The target is a NimC/NimA family protein.

Target sequence: MSQIYNFIKECGTFFVLTFNNDFPAGRPFGAIMEYNNNLYISTSDTKSVYKQLAKHNKIQIVALKNGTRDWVRVSGIATECVDPTIMKRMLEECPVLTKHFSSADAPHYSLFQVEIVNSEFYS

Starting minibinder sequence: QKFPPDADENSPEYQRVKEAAQREFDRLLRPLALPKKSPEEQAENLRKLQELFQKMKELGVDSLFV

Co-folded model of the target and the binder:
């Protein structure tokens, strides 16, 4: 687990892939936390990715280490996390998020636990 | 030309750039979500996605994705 997290963290920007009904959708993300053997990503409940994960909880994370051919594909199951202790921890570990969410109680602040099902490293 | 942080996101110019960027992002993304290509080709698509996102940040339209 920590190998996957450390790799994605080193990449900085990663891409989250979701189902948009029968079509793939994806967008860049920049904040990620590892906690209790799961990954965590944050979004606003006003974004399409939130609705897409609520409707179809399969997710992929793809990340390329800048300037290399080294990349990872992580397949997982995303479940919304509403535990305020974990939500506060995410803001502490990823302070860039405080530009959008001032506290764990901030409006629209949403957190997803990602349980890893499979991972594949390439180089 | 960078859009300022308080730019009118409903303006035709902003919407045109947003729609063009979204179309190109979706075009580069589709092979990654339906991986028919080799891992090397997928890495190249990821590199292009990173470049596109960096260009969008330079233009001030990256808030469309966050």
């Amino acid at each position: 687990m920590s190998q996957i997290y450390n790799f994605i963290k080193e990449c900085g920007t990663f891409f989250v892939l979701t189902f948009n009904n029968d079509f793939p959708a994806g967008r860049p993300f920049g904040a990620i936390m590892e906690y209790n053997n799961n990954l965590y990503i944050s979004t606003s409940d006003t974004k399409s990715v939130y609705k897409q994960l609520a409707k179809h909880n399969k997710i992929q994370i793809v990340a390329l280490k800048n300037g290399t051919r080294d990349w990872v594909r992580v397949s997982g199951i995303a479940t919304e996390c509403v535990d305020p202790t974990i939500m506060k921890r995410m803001l502490e570990e990823c302070p860039v998020l405080t530009k959008h969410f001032s506290s764990a109680d901030a409006p629209h602040y949403s957190l997803f636990q990602v349980e890893i099902v499979n991972s594949e490293f390439y180089s | 030309q960078k859009f300022p942080p308080d730019a009118d996101e409903n303006s035709p110019e902003y919407q045109r750039v947003k729609e063009a960027a979204q179309r190109e992002f979706d075009r580069l993304l589709r092979p990654l979500a339906l991986p028919k290509k080799s891992p090397e080709e997928q890495a190249e698509n990821l590199r292009k996605l990173q470049e596109l996102f960096q260009k969008m940040k330079e233009l001030g339209v990256d808030s469309l994705f966050v």

All structures and outcomes are computed rather than measured, so every statement about binding is a prediction from scoring a modeled interface.

The first mutant changes binder Leu32, a helix 1 residue whose backbone hydrogen-bonds to target Arg73, to Val. It is predicted to bind far better and becomes the baseline. Val32 keeps the hydrogen bond and adds contact with target Val62, suggesting that the shorter, branched side chain fits this strand surface more closely.

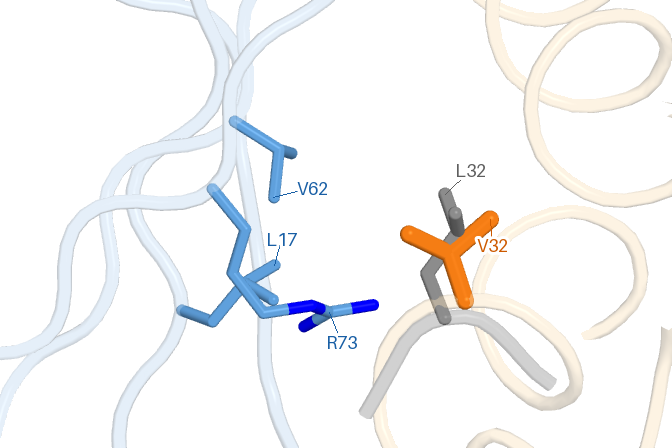
Leu32 to Val near target Leu17, Val62 and Arg73, with the old side chain gray, the new one orange and target residues blue. Here and below, any dashes link polar atoms that lie close in one sampled model; the text goes by what most predictions agree on, which may be fewer bonds.

Binder Asp62, in a loop without steady target contact, is changed to Thr. The predicted effect is strongly negative, and Asp62 stays. Thr62 also lacks steady contact, while binder Phe25 loses target Gly26 and binder Phe65 loses target Arg27. The cause may be indirect, perhaps an altered loop shape.

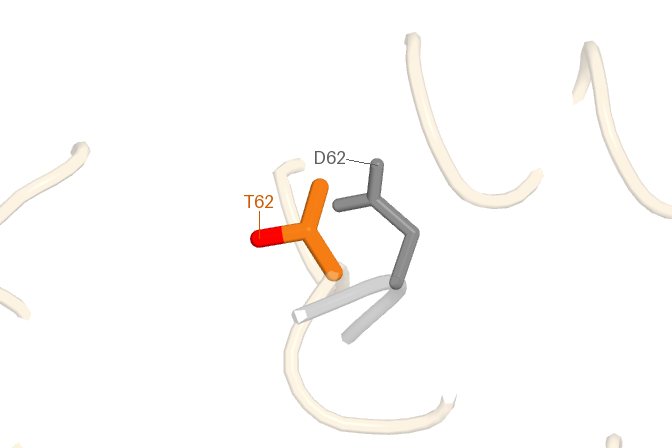
Asp62 to Thr, with no target residue close enough to be drawn.

Phe25 to Ile replaces a ring on binder helix 1 that lies against target Phe15, Gly26, Arg27 and Pro28. The mutant is far inferior by the score and is dropped. It cannot be placed reliably on the target, which suggests that hydrophobicity alone does not substitute for the broad aromatic face.

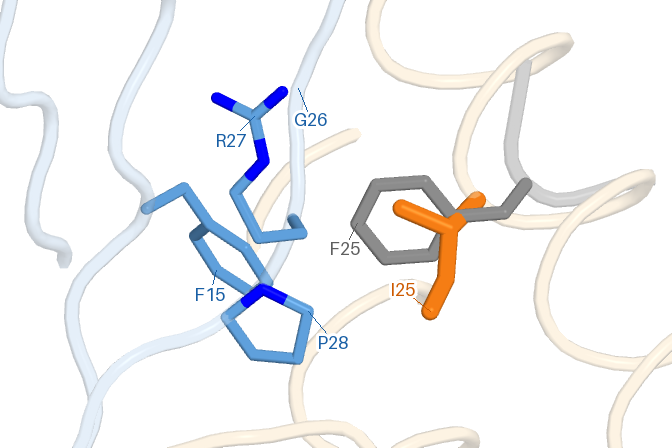
Phe25 to Ile near target Phe15, Gly26, Arg27 and Pro28.

The next mutant combines binder Phe25 to Trp, Leu29 to Val and Phe65 to Leu. Near the Phe25 patch, Leu29 touches target Leu17, Ala25 and Gly26, and loop residue Phe65 touches target Arg27 and Pro28. It is predicted to bind far worse, leaving the baseline unchanged. Trp25 keeps its neighbors and hydrogen-bonds to the target Gly26 backbone, but Val29 loses target Leu17 and Leu65 loses target Arg27. Binder Val32 and Leu34 also lose contacts. Poorer packing may outweigh the added bond, although no single edit can be blamed.

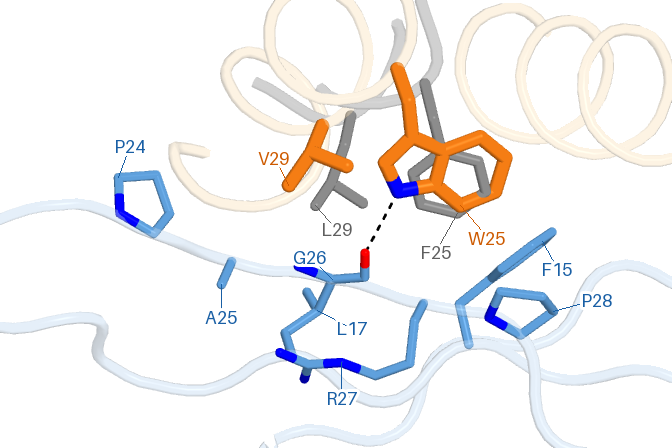
Phe25 to Trp and Leu29 to Val near target Phe15, Leu17 and Pro24 through Pro28.

Leu49 to Ala shortens a residue on binder helix 2 that touches target Phe15. The predicted effect is positive, and the edit is carried forward. Ala49 still reaches Phe15. Binder Gln22 and Asp26 gain hydrogen bonds to the target Gly26 backbone, while binder Phe25 and Leu46 lose some packing. The smaller side chain may let the helices settle differently.

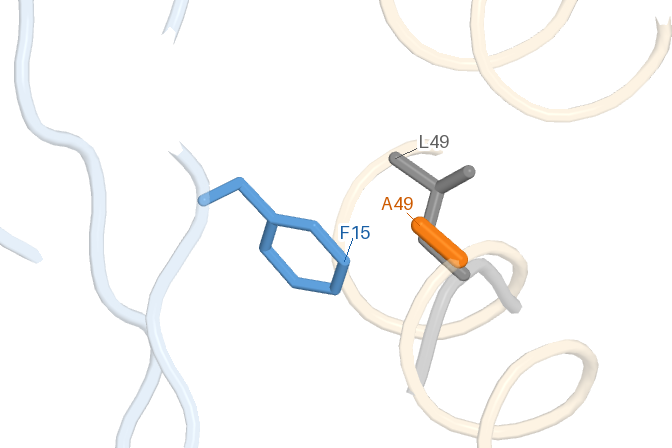
Leu49 to Ala beside target Phe15.

Binder Gln22 to Leu, Asp26 to Ile and Leu46 to Lys are made together. The first two residues bond to the target Gly26 backbone, and Leu46, on helix 2, rests against target Val62, Leu64 and Trp71. The mutant is predicted to bind far worse and is set aside. No dependable bound arrangement emerges; lost hydrogen bonds, a charge on a nonpolar patch, or both could be responsible.

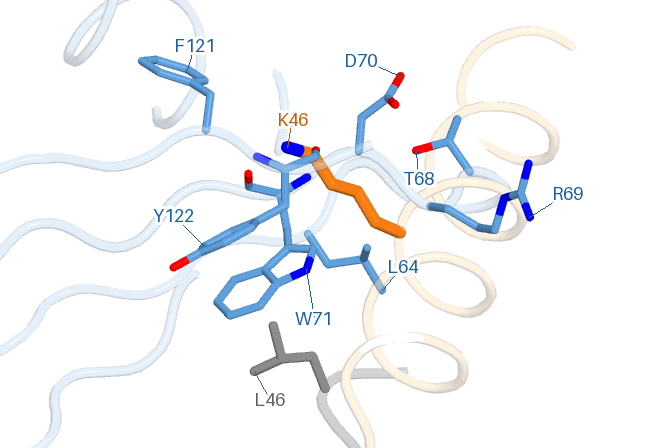
Leu46 to Lys, overlaid on the baseline pose, near target Leu64, Arg69, Trp71 and Tyr122.

Binder Asp26, which touches target Ala25 as well as bonding to Gly26, is changed alone to Leu. Predicted binding is about the same, and the baseline stands. Leu26 only grazes target Pro24 through Gly26, and binder Gln22 loses its hydrogen bond. A new contact between binder Arg47 and target Leu64 may partly compensate.

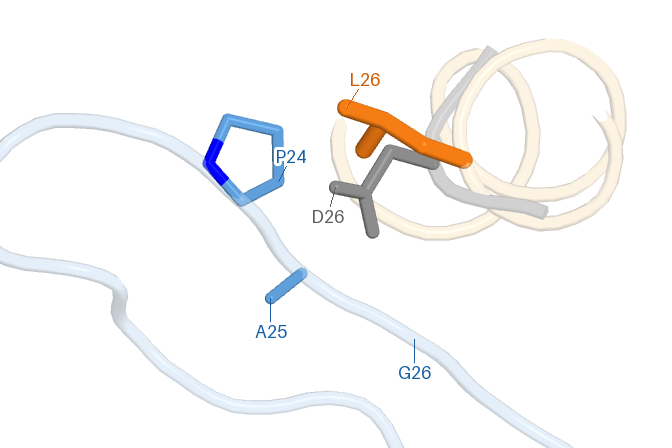
Asp26 to Leu near target Pro24, Ala25 and Gly26.

Phe25 to Ala removes the binder ring that now contacts target Phe15 and Pro28. The predicted effect is strongly negative, so Phe25 remains. As with Ile, the binder's placement becomes uncertain, consistent with the ring anchoring helix 1.

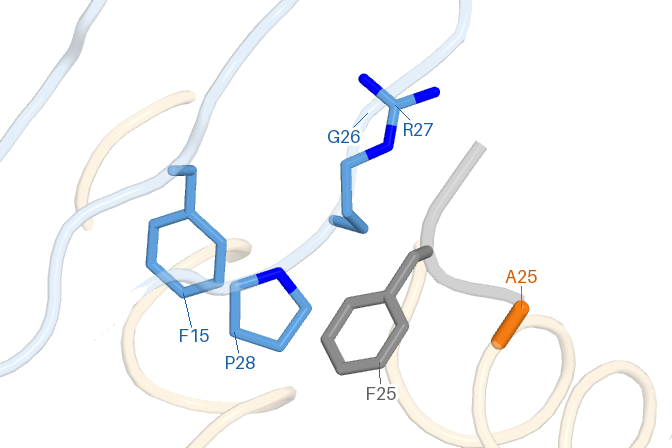
Phe25 to Ala, overlaid on the baseline pose, near target Phe15 and Gly26 through Pro28.

Gln42 to Asp alters a residue on binder helix 2 that leans on target Trp71 and hydrogen-bonds to Arg73. The mutant is far inferior by the score and is not kept. Asp42 still touches Trp71 and forms a salt bridge with Arg73, so the contacts do not explain the loss.

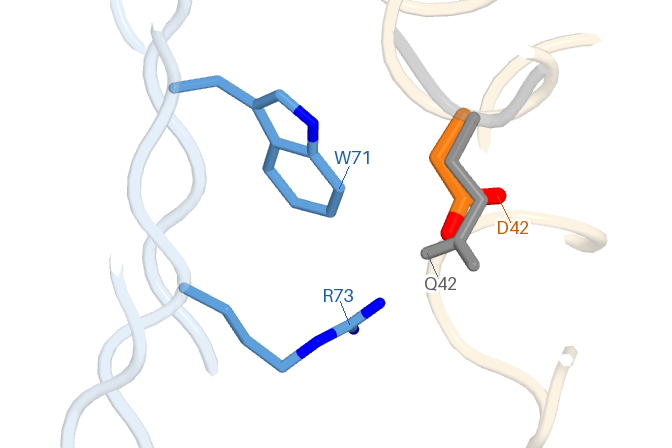
Gln42 to Asp near target Trp71 and Arg73.

Another mutant joins binder Asp26 to Asn, Pro35 to Lys and Phe53 to Ala. Asp26 contacts target Ala25 and Gly26, loop residue Pro35 brushes target Arg73, and Phe53 on helix 2 covers target Thr13 and Pro28. The combination is superior by the score and becomes the baseline. Asn26 keeps the Gly26 hydrogen bond, and Ala53 retains only Pro28. Lys35 lies along target Arg73, despite their like charges, and forms a salt bridge with target Glu120. The bridge or the reduced bulk may help, but the contributions are not separated.

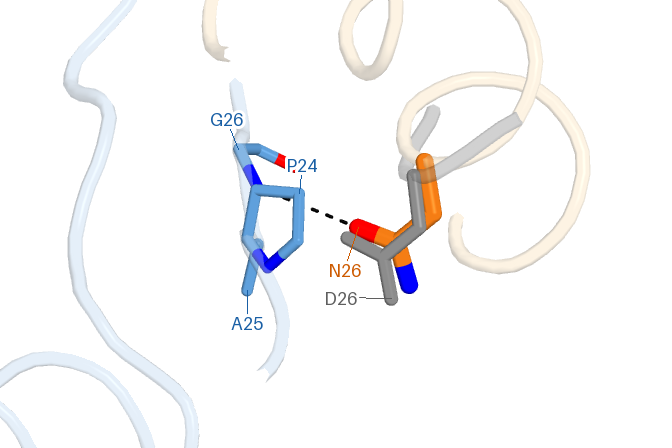
Asp26 to Asn near target Pro24, Ala25 and Gly26.

Binder Val32 to Ile, Gln42 to Tyr and Ala53 to Leu follow. Val32 contacts target Val62, Trp71 and Arg73, Gln42 shares the latter two, and Ala53 touches target Pro28. The mutant is predicted to bind worse and is discarded. Leu53 reaches target Thr13, but Ile32 loses Val62, Tyr42 lacks the Arg73 hydrogen bond, and binder Lys35 loses its salt bridge. The added bulk may disturb the fit around target Arg73.

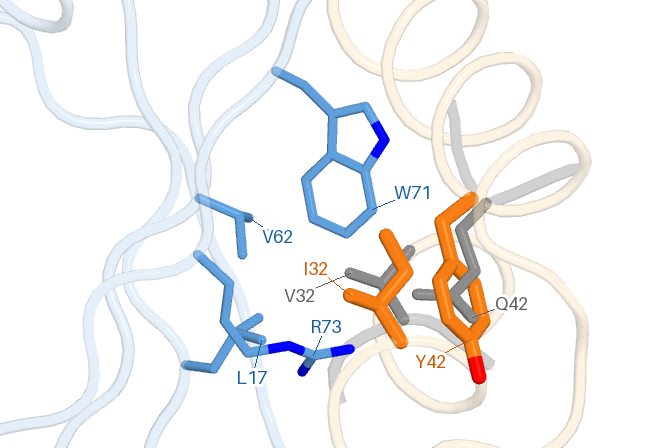
Val32 to Ile and Gln42 to Tyr near target Leu17, Val62, Trp71 and Arg73.

Lys35 to Val removes the binder charge that sits beside target Arg73 and pairs with Glu120. The predicted effect is about neutral, and Lys35 is retained. Val35 makes only marginal contact with Arg73. The salt bridge thus seems to add little, possibly because the nearby repulsion offsets it.

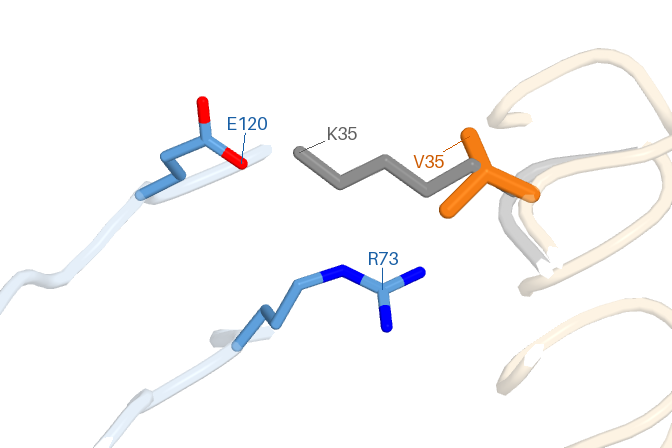
Lys35 to Val near target Arg73 and Glu120.

Binder Leu46 to Gln is combined with two loop edits, Leu64 to Phe and Val66 to Asp. Leu46 touches target Val62, Leu64 and Trp71, binder Leu64 skims target Arg27 and Pro28, and Val66 touches target Phe101. The mutant is roughly equivalent by the score and is not adopted. Gln46 keeps the same neighbors, and Phe64 rests on Pro28. Asp66 meets target Phe29, hydrogen-bonds to Gly30 and Thr43, and forms a salt bridge with Lys47. These gains could mask a cost of polar Gln46, or each edit may matter little.

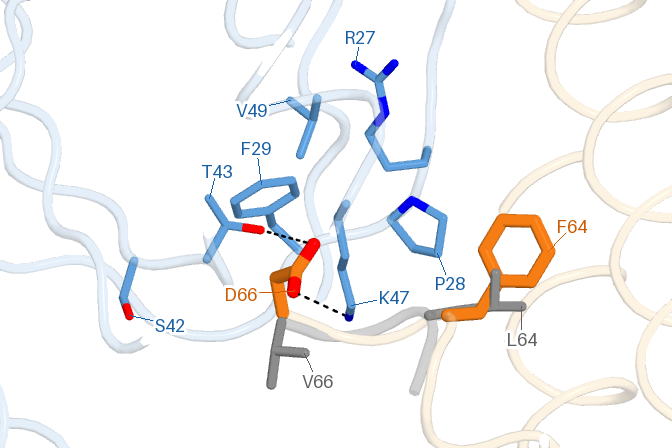
Val66 to Asp and Leu64 to Phe near target Pro28, Phe29, Thr43 and Lys47.

In the same binder loop, Asp62 to Glu, Ser63 to Gln and Leu64 to Tyr are tested together. Asp62 lightly touches target His100, Ser63 has a backbone hydrogen bond to target Lys47, and Leu64 grazes target Arg27 and Pro28. Predicted binding is essentially unchanged, and the baseline stays. Glu62 has no steady partner, Gln63 loses the bond, and Tyr64 settles on Pro28, so small gains and losses may cancel.

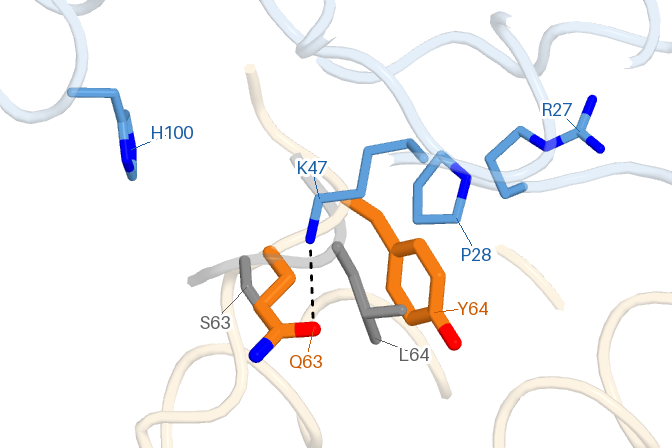
Leu64 to Tyr and Ser63 to Gln near target Arg27, Pro28, Lys47 and His100.

Binder Gln42 to Asp returns alongside Lys35 to Gly and Val66 to Phe. On the target, Gln42 contacts Trp71 and Arg73, Lys35 contacts Arg73 and Glu120, and Val66 contacts Phe101. The mutant is predicted to bind about as well as the baseline, which is kept. Gly35 loses the Glu120 bridge, Asp42 pairs with Arg73, and Phe66 lies on target Arg27 and Pro28. The earlier penalty for Asp42 appears to depend on the surrounding sequence.

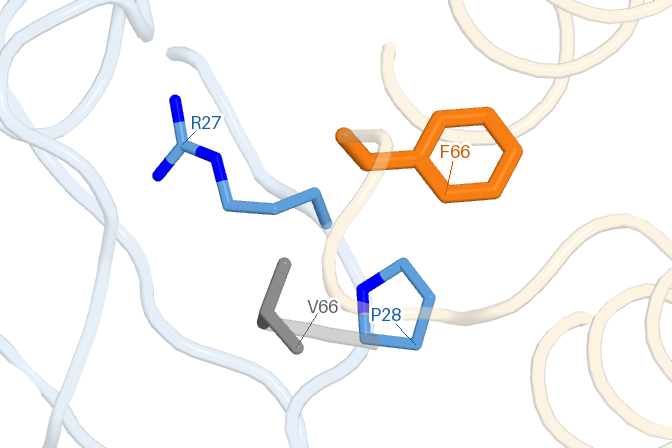
Val66 to Phe near target Arg27 and Pro28, with the old binder overlaid on the new pose.

Val66 to Ala trims the binder's terminal residue, which touches target Phe101. The predicted effect is close to neutral, and Val66 stays. Ala66 instead meets target Phe29 and Thr43, and binder Phe65 gains a backbone hydrogen bond to target Lys47. The tail seems to have several comparable resting places.

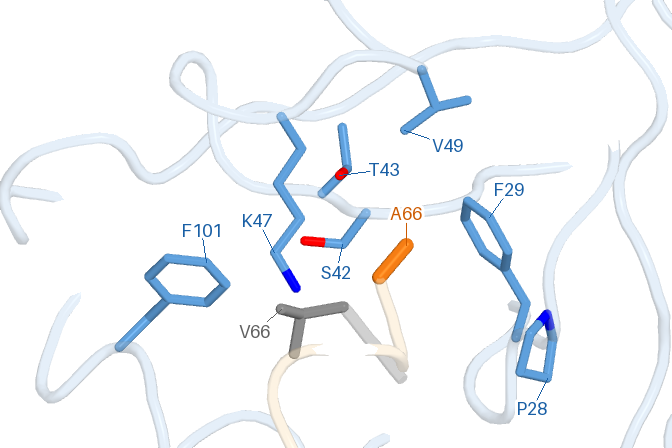
Val66 to Ala near target Phe29, Thr43, Lys47 and Phe101.

Binder Leu46, seated against target Val62, Leu64 and Trp71, is changed alone to Lys. The mutant is predicted to bind far worse and is rejected. Its position on the target is poorly defined, probably because this nonpolar patch cannot repay the cost of removing water from a charge. This edit alone could account for the earlier triple mutant containing Lys46.

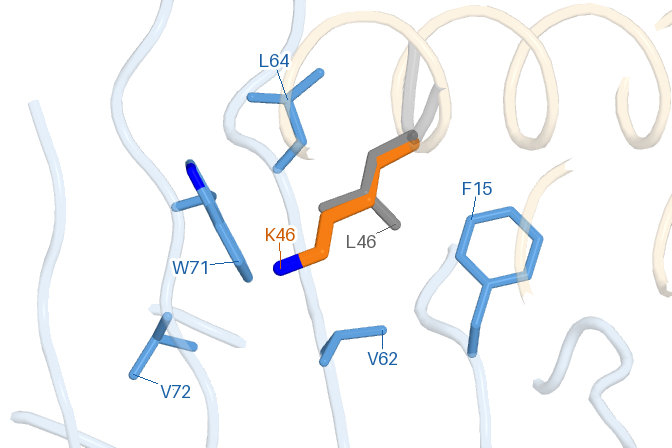
Leu46 to Lys, overlaid on the baseline pose, near target Phe15, Val62, Leu64 and Trp71.

The best design overall carries Asp26 to Asn, Leu32 to Val, Pro35 to Lys, Leu49 to Ala and Phe53 to Ala, and is predicted to bind far better than the start.

Final sequence: QKFPPDADENSPEYQRVKEAAQREFNRLLRPVALKKKSPEEQAENLRKAQELAQKMKELGVDSLFV

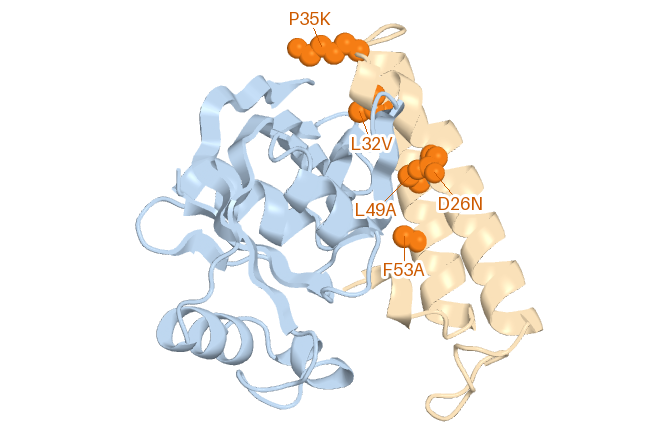
The final complex, with the target pale blue, the binder pale orange and side chains that differ from the start as orange spheres.

The predictions favor a binder whose helices cover the target's nonpolar strand surface with closely sized side chains. On helix 1, that means Phe25 against target Phe15 and Pro28, and compact Val32 against target Val62 and Trp71. Binder Leu29 reaches target Leu17, although its contribution is not isolated. On helix 2, they favor an uncharged residue such as Leu at position 46 and a small one at 49, with Ala also acceptable at 53. At binder position 42, Gln, which hydrogen-bonds to target Arg73, is the safest choice tested.

Binder positions 26, 35, 63, 64 and 66 accept varied side chains, and extra contacts there do not reliably improve predicted binding. The predictions argue against Ile or Ala at binder position 25, Lys at 46 and Thr at 62, and against assuming that more bulk or a new salt bridge will help.